User: The target is a HIT family protein from Alphaproteobacteria. What site does this 79-residue minibinder face?

Target: MARPLVSPVFKLHPDLARDGIPIGDFPLSRLLMINDAAYPWFVLVPRVPDIKDAYQLEPEQHQHLTEESRALCNALMSAFNGEKMNVAALGNMTPQLHVHHIVRFKNDPAWPGPIWGVQPMTPMTEVQIAVRRGLLKPYLPDLSP

Starting binder: MEPVTLVIIRDGDRYRLFAEDDDGELSPVAQPQPNAEYDARAIVNRARRDPDGYELELDGYVADLEWDGDDLRLDLYPA

Here is the predicted structure of the unmutated complex.
């Protein structure tokens, strides 16, 4: 029997559940939109328990994460046409592995630096959430709810 | 969610995104206003690539578009 790609005992870290808006699931990762109006900001959270860093993933899982990140970046740039993607895994405060994908613009509040430490998160309105989700949706593959 | 009217106003090389209430009063979708510019620009770029406009879908909504020069009005209805 083949080893399952994702775990039925996976649980999203409370910090990510608080700050993220669920978009859908890739084969490996849960896609969340971070509730910050300042940037189109998304994270992939591999649905594998007890993983802090990408090197801990099995090779097949790591390959899925890479493919999903590539698909997400293509979708984000198609939707938003930013200056550059910033892709990073940090996680000192929230250790559950999550990979940030941030569309950067020359006039965004942090340019040319990283977005961390510049300003507090500014929650989106419900209208802005709907708009941002809708702009991205046509470029994403079909995700599981 | 009730139908929503959005108004995008072009101001030089920037875009400003507003929600319009029943009295025609505009309020910014996000504060500070630059936070919504990227969403507004993305909407405009998508609308220009889809000249029929009536088929623009935004996550559970269908958008009717009306251009007024460089400004864009979107009437969003639940799909």
């Amino acid at each position: 029997m083949a080893r399952p790609l994702v775990s039925p005992v996976f649980k999203l870290h409370p910090d990510l559940a608080r700050d993220g808006i669920p978009i859908g699931d890739f084969p490996l990762s849960r896609l969340l939109m971070i509730n910050d109006a300042a940037y189109p900001w998304f994270v992939l959270v591999p649905r594998v328990p007890d993983i802090k860093d990408a090197y801990q993933l099995e090779p097949e899982q790591h390959q899925h994460l890479t493919e999903e990140s590539r698909a997400l970046c293509n979708a984000l740039m198609s939707a938003f046409n930013g200056e550059k993607m910033n892709v990073a895994a940090l996680g000192n405060m929230t250790p559950q592995l999550h990979v940030h994908h941030i569309v950067r613009f020359k006039n965004d509040p942090a340019w040319p630096g990283p977005i961390w430490g510049v300003q507090p998160m500014t929650p989106m309105t419900e209208v802005q959430i709907a708009v941002r989700r809708g702009l991205l949706k046509p470029y994403l593959p079909d995700l599981s709810p | 969610m009730e139908p929503v009217t959005l108004v995008i106003i072009r101001d030089g090389d920037r875009y400003r995104l507003f929600a319009e209430d029943d009295d025609g009063e505009l309020s910014p979708v996000a504060q500070p206003q630059p936070n919504a510019e990227y969403d507004a620009r993305a909407i405009v770029n998508r609308a220009r690539r889809d000249p029929d406009g009536y088929e623009l879908e935004l996550d559970g909504y269908v958008a009717d578009l009306e251009w007024d020069g460089d400004d864009l009005r979107l009437d969003l209805y639940p799909a």

Model: The site combines a helix near the target's C-terminus, bearing both hydrophobic and charged side chains, with neighboring loops and part of another helix. Every structure and binding verdict here comes from computation, not experiment.

User: Binder Glu37, in the first helix, hydrogen-bonds to target Asn107. What does Glu37→Thr do?

Model: Predicted binding is essentially unchanged, so Glu37 stays. Threonine makes no lasting contact, which suggests that the hydrogen bond contributes little.

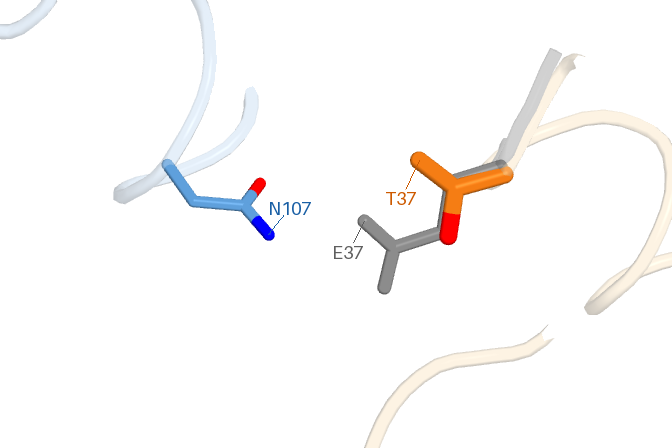
Glu37→Thr beside target Asn107, with the old side chain gray, the new one orange and target residues blue. Each close-up shows one of several predicted models, with close polar atoms joined by dashes; the description keeps to bonds found in a majority of the models.

User: And Pro34→Ser, early in that helix, where proline has no stable target contact?

Model: This swap is predicted to strengthen binding and is kept. Serine has no stable contact either, but the backbone of binder Asn35 gains hydrogen bonds to target Gln128 and Arg132. Removing the rigid proline may let the helix settle differently.

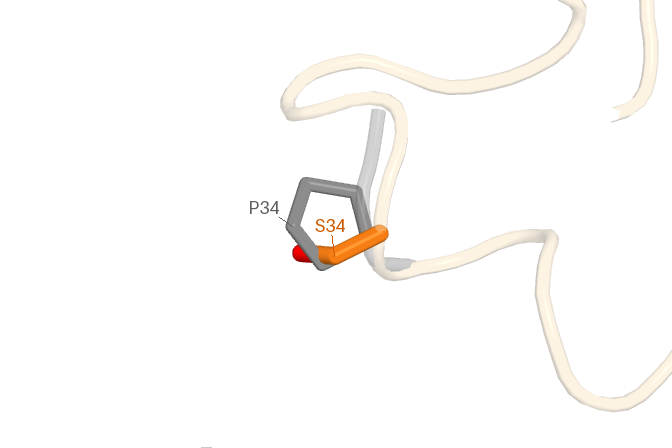
Pro34→Ser, with no target residue near enough to draw.

User: What about Leu6→Trp, Asn35→Gln and Leu76→Ile together?

Model: In the binder's strands, Leu6 touches target Val127 and Leu76 has no steady partner. Asn35 has those backbone bonds and meets target Ala37 and Ala38. The variant is predicted to strengthen binding and becomes the best design so far. Trp6 spans target Val127, Gln128 and Val131, Ile76 reaches Val127, and Gln35 meets target Ala38 and Pro109. Broader hydrophobic coverage plausibly helps, though the swaps are not separated here.

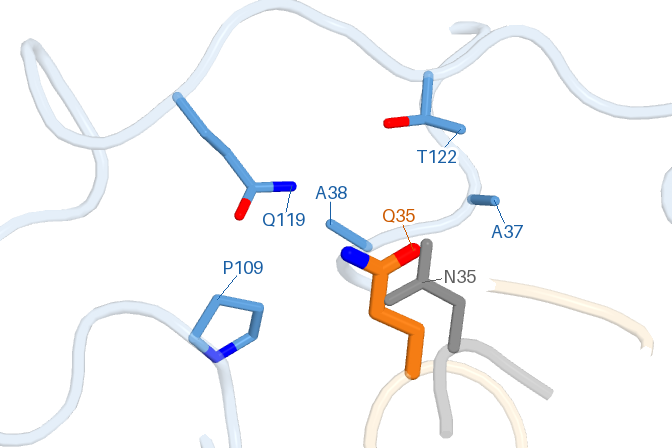
Asn35→Gln with target Ala37, Ala38, Pro109, Gln119 and Thr122.

User: How do Val4→Phe, Tyr38→Phe, Ala42→Glu and Ile76→Thr fare?

Model: Binder Val4 and Ile76 touch target Val127. On the binder's helix, Ala42 meets target Leu135, while Tyr38 hydrogen-bonds to the target's backbone around Ala38 and contacts its Pro40 and Phe105. The set is predicted to weaken binding greatly and is dropped. No reliable arrangement of the complex emerges, so a charge near hydrophobic Leu135 is only one possible cause.

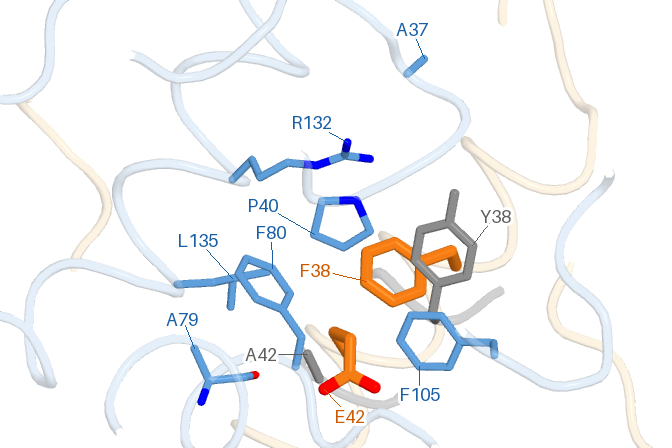
Tyr38→Phe and Ala42→Glu amid target residues including Pro40, Phe80, Phe105 and Leu135.

User: What if that backbone-bonding tyrosine changes alone, as Tyr38→Met?

Model: Binding is predicted to weaken, and the swap is set aside. Met38 touches only target Phe105. It has no hydroxyl for the backbone hydrogen bonds, which probably costs it in this setting.

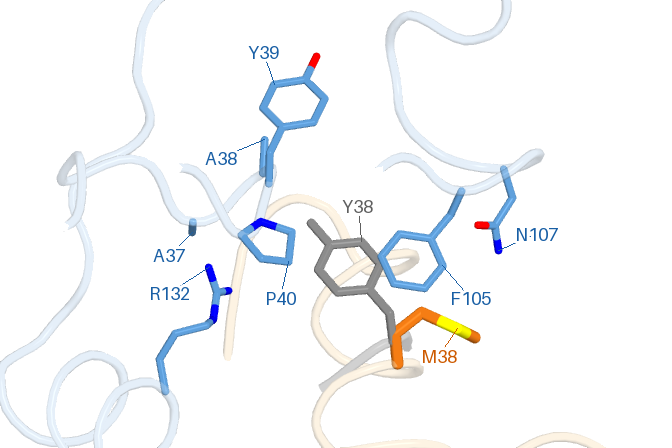
Tyr38→Met with nearby target residues including Ala37, Ala38, Tyr39 and Phe105.

User: And Gln31→Leu, Tyr38→Met, Asp39→Glu and Ile43→Leu?

Model: Binder Gln31, in a loop, lacks a steady partner, and Tyr38 bonds to the target's backbone. Asp39 forms a salt bridge with target Arg132, and Ile43 lies against target Val131 and Leu135. Together the swaps are predicted to strengthen binding, and all carry forward. Leu31 reaches target Ala37 and Gln128, and Met38 meets target Phe80 and Phe105. Glu39 keeps the bridge and adds target Leu135, while Leu43 retains isoleucine's partners. Since methionine alone is unfavorable, its companions apparently either outweigh its cost or help it fit.

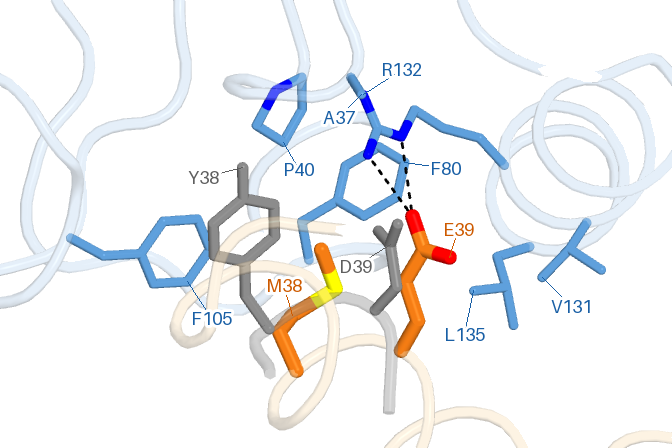
Tyr38→Met and Asp39→Glu facing target residues including Phe80, Phe105, Arg132 and Leu135.

User: What follows from Ser34→Ala, Gln35→Asp, Glu37→Asp and Glu39→Leu in the helix?

Model: Ser34 touches target Asn107 and Asp108, Gln35 bonds to the backbone of target Ala38, Glu37 grazes Asn107, and Glu39 pairs with target Arg132. Predicted binding weakens sharply, so none is kept. Ala34 and Asp37 have much the same contacts, but Asp35 takes over the Arg132 bridge and Leu39 hardly reaches the target. Losing the original polar pairings may be responsible.

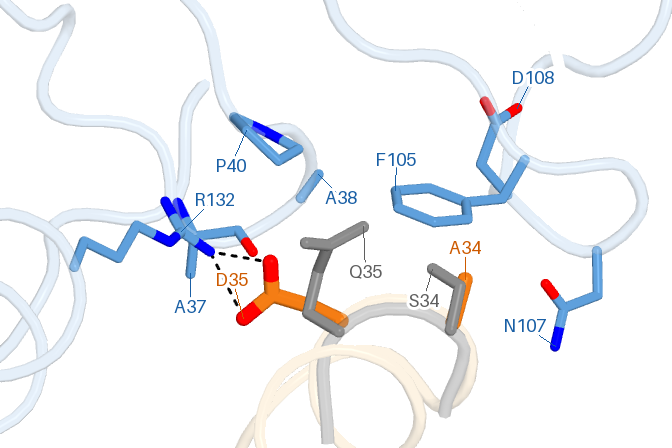
Gln35→Asp and Ser34→Ala near target residues including Ala38, Asn107, Asp108 and Arg132.

User: Binder Ala30, in a loop, hydrogen-bonds through its backbone to target Gln128. What about Ala30→Tyr?

Model: It is predicted to weaken binding, so alanine stays. The backbone bond persists and the ring gains no partner; the contacts do not explain the decline.

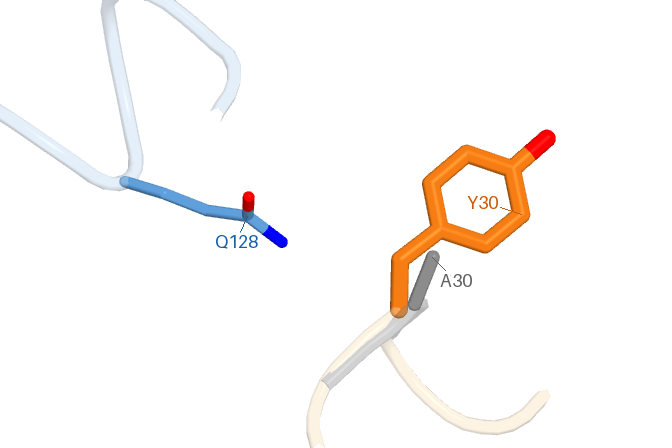
Ala30→Tyr beside target Gln128.

User: Tyr61, on a binder strand, hydrogen-bonds to target Glu126 and touches target Ala130. How does Tyr61→Ile compare?

Model: The prediction is weaker binding, and tyrosine remains. Isoleucine keeps the Ala130 contact but cannot bond to Glu126, suggesting that tyrosine's reach and hydroxyl matter.

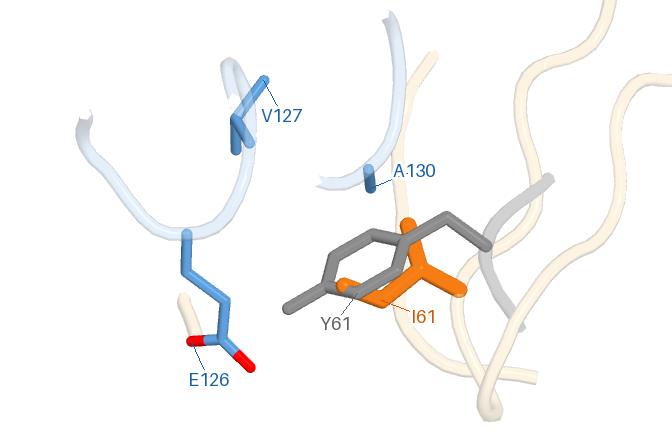
Tyr61→Ile with target Glu126, Val127 and Ala130.

User: And Leu58→Phe, at a strand position resting against target Gly134?

Model: That is predicted to weaken binding and is discarded. Phenylalanine still meets Gly134, so the contacts offer no clear cause. Glycine leaves the target's backbone exposed, and a rigid ring may fit there less comfortably.

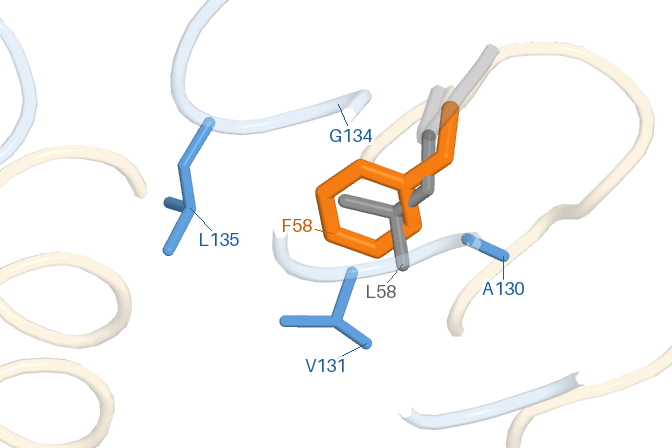
Leu58→Phe with target Ala130, Val131, Gly134 and Leu135.

User: Arg46, on the binder's helix, hydrogen-bonds to the backbone of target Gly134. What does Arg46→Gln do?

Model: Predicted binding holds about level, and arginine stays. Glutamine bonds to the backbone of target Leu135 instead, perhaps an even trade.

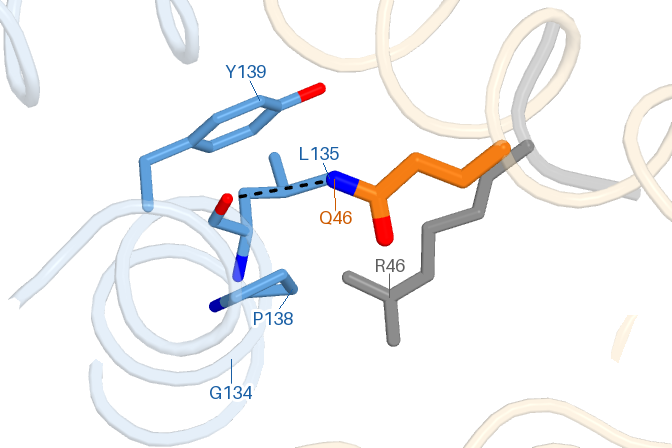
Arg46→Gln with target Gly134, Leu135, Pro138 and Tyr139.

User: What about Gln33→Ala, where the binder's helix just brushes target Asn107?

Model: No appreciable change in binding is predicted, so Gln33 remains. Alanine brushes the same residue, implying that the longer side chain adds little.

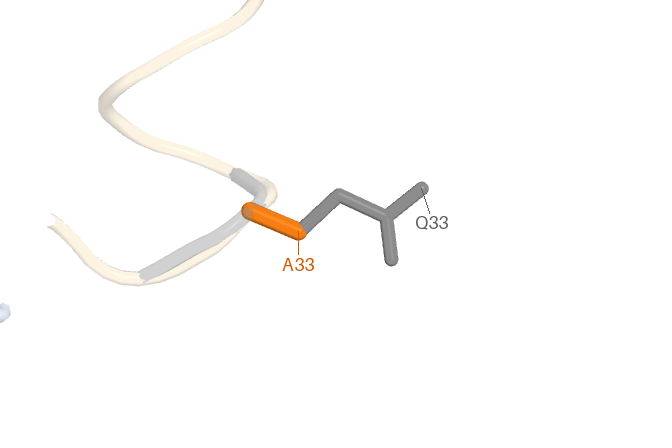
Gln33→Ala, with no target residue within drawing range.

User: Binder Trp6 covers target Val127, Gln128 and Val131. What happens with Trp6→Ile?

Model: The swap is predicted to weaken binding and is not adopted. Isoleucine only skims Val127. This single change supports the idea that the broad indole ring supplies useful coverage of the target helix.

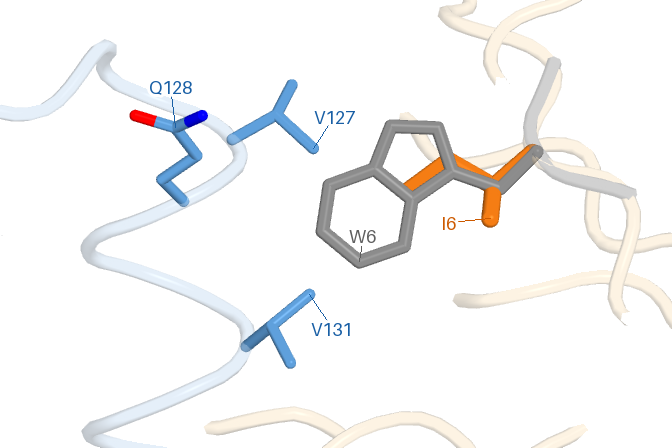
Trp6→Ile against target Val127, Gln128 and Val131.

User: How about Val4→Thr, Leu31→Phe and Arg46→Tyr?

Model: Val4 touches target Val127, Leu31 meets target Ala37 and Gln128, and Arg46 bonds to target Gly134. Binding is predicted to weaken substantially, and the variant is dropped. Thr4 and Phe31 keep the same partners, while Tyr46 trades the hydrogen bond for contact with target Leu135 and Pro138. Added polarity beside Val127 or crowding by either ring could contribute.

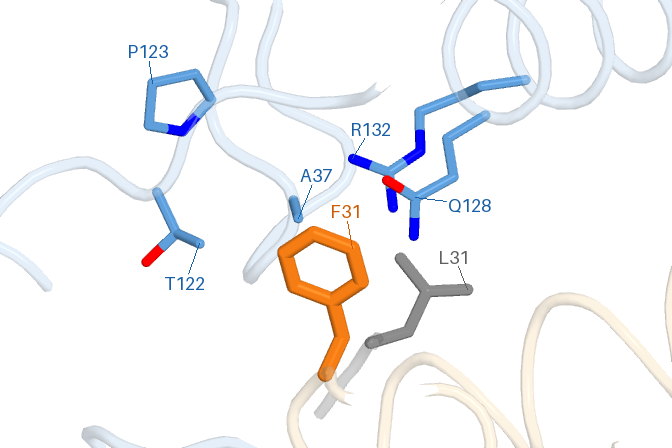
Leu31→Phe among target residues including Ala37, Gln128 and Arg132.

User: And Leu58→Ile, at the leucine lying against target Gly134?

Model: Isoleucine is predicted to weaken binding, so leucine stays. Contact moves from Gly134 to target Val131. Taken with the phenylalanine result, this suggests that leucine's shape matters beyond its hydrophobicity.

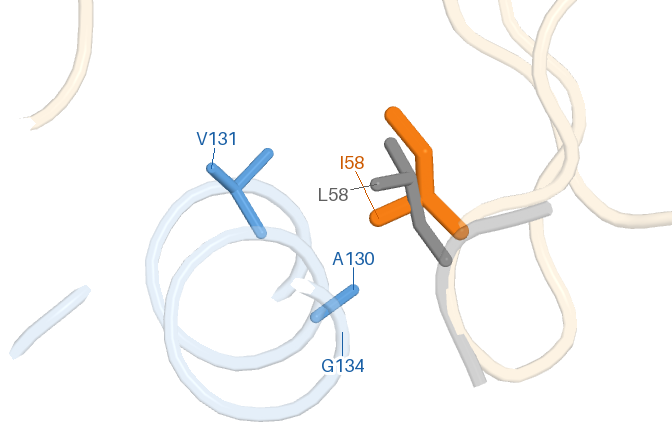
Leu58→Ile with target Ala130, Val131 and Gly134.

User: Ala36, in the binder's helix, has no lasting target contact. What does Ala36→Arg do?

Model: It is predicted to strengthen binding and joins the best design so far. Arginine makes no lasting contact either, leaving the gain unexplained. An effect on the helix or on overall charge is conceivable.

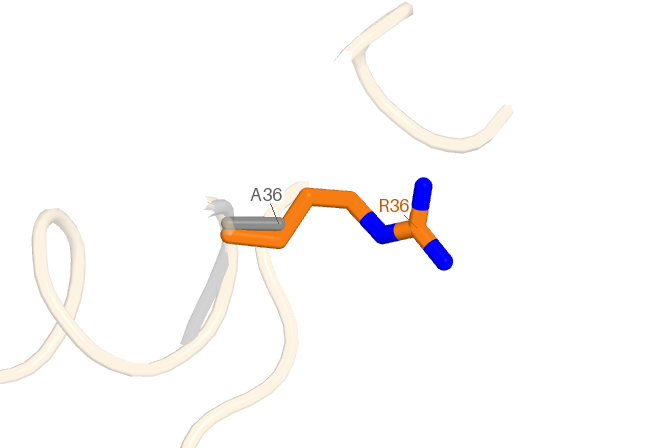
Ala36→Arg, with no target residue close enough to show.

User: What of Pro32→Tyr, Ala42→Gln, Leu43→Lys and Leu58→Lys?

Model: Binder Pro32, in a loop, meets target Ala37, Ala38 and Pro109. Ala42 and Leu43 touch target Leu135, Leu43 also meets target Val131, and Leu58 rests on target Gly134. These swaps are predicted to weaken binding severely and are rejected. The binder cannot be placed with confidence, so new contacts are unknown. Burying lysines in place of leucines is a plausible liability.

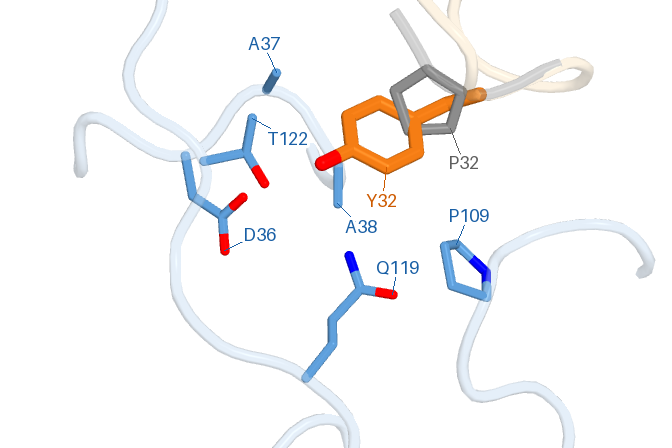
Pro32→Tyr, overlaid on the earlier design's pose, near target residues including Ala37, Ala38 and Pro109.

User: And Ser34→Ala, Ala42→Leu, Glu55→Ser and Tyr77→Glu?

Model: Ser34 contacts target Asn107 and Asp108, and Ala42 touches target Leu135. Binder strand residues Glu55 and Tyr77 have no steady target partners. Much weaker binding is predicted, so nothing carries forward. Leu42 reaches target Pro40, Phe80, Phe105 and Arg132, but the binder shifts, and its positions 4, 6 and 34 lose contacts. Extra bulk at position 42 may push it out of place, though that swap is not isolated.

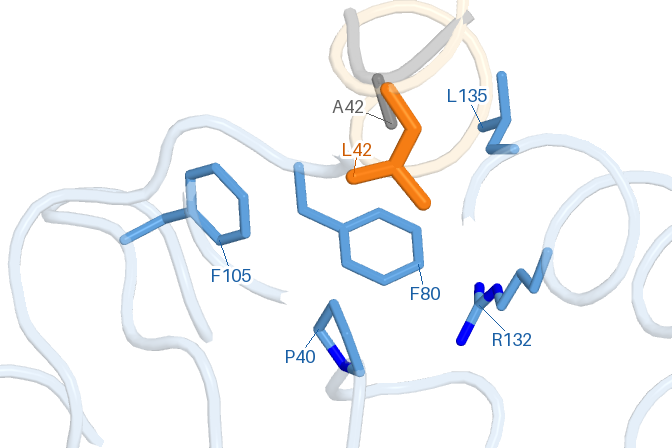
Ala42→Leu, with the old binder overlaid on the new pose, beside target Pro40, Phe80, Phe105, Arg132 and Leu135.

User: How do Val29→Thr, Glu37→Leu, Glu39→Asp and Arg46→Lys compare?

Model: Binder loop residue Val29 grazes target Gln128, and Glu37 grazes target Asn107. Glu39 engages target Arg132 and Leu135, and Arg46 bonds to target Gly134. The combination is predicted to weaken binding greatly and is dropped. The modelled complex is too uncertain to show why. Shortening Glu39 might matter, but aspartate forms that salt bridge in earlier designs.

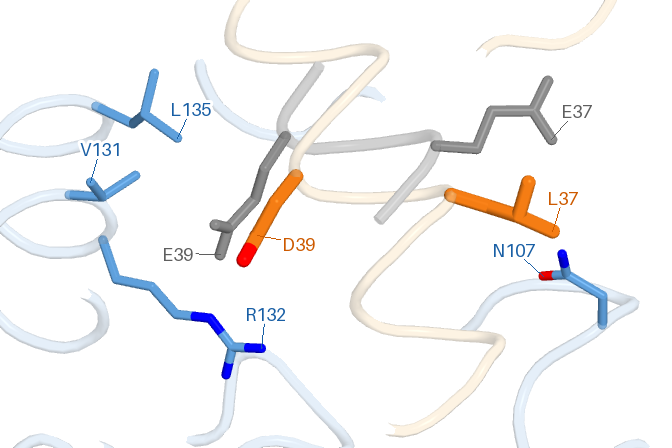
Glu39→Asp and Glu37→Leu with target Asn107, Val131, Arg132 and Leu135.

User: Which design comes out best overall?

Model: The variant that adds Ala36→Arg, which also carries Leu6→Trp, Gln31→Leu, Pro34→Ser, Asn35→Gln, Tyr38→Met, Asp39→Glu, Ile43→Leu and Leu76→Ile. It is predicted to bind far more strongly than the start, with a confidently modelled interface.

Final binder: MEPVTWVIIRDGDRYRLFAEDDDGELSPVALPQSQREMEARALVNRARRDPDGYELELDGYVADLEWDGDDLRLDIYPA

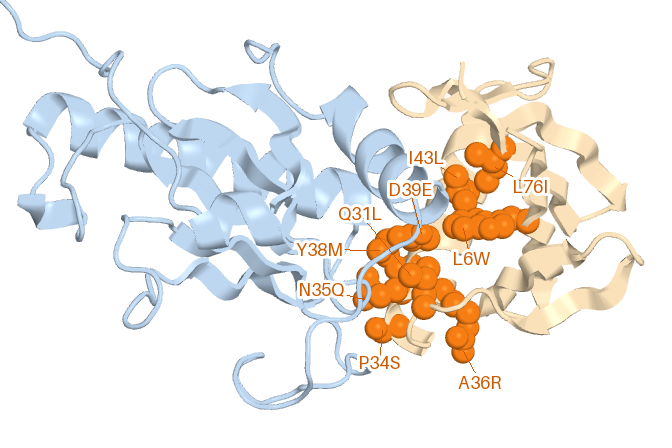
The final complex, with the target pale blue, the binder pale orange and side chains that differ from the start as orange spheres.

User: What does this target want from a binder?

Model: The predictions favor hydrophobic coverage of target Val127, Val131 and Leu135, supplied by a broad ring at binder position 6 and aliphatic side chains at 4, 43 and 76. Single swaps support Trp6, Leu58 against target Gly134, and Tyr61 bonding to target Glu126. Binder Leu31 and Pro32 cover the loop around target Ala37. Met38 meets target Phe80 and Phe105, but is favored only alongside its companion swaps.

Around this core, the favored design pairs acidic binder residues with basic target ones: Glu39 with Arg132, and Asp59 with Arg133 and Lys137. Binder Gln35 and Arg46 supply hydrogen bonds to the target's backbone. Serine at binder position 34 and arginine at 36 appear to help indirectly, while positions 33, 37 and 46 each tolerate the single swap tried.

The predictions argue against shrinking binder Trp6, replacing Tyr61 with isoleucine, reshaping Leu58 or putting tyrosine at position 30. More tentatively, since the evidence comes from combined swaps, they favor keeping position 42 small and keeping new charges out of the hydrophobic contacts.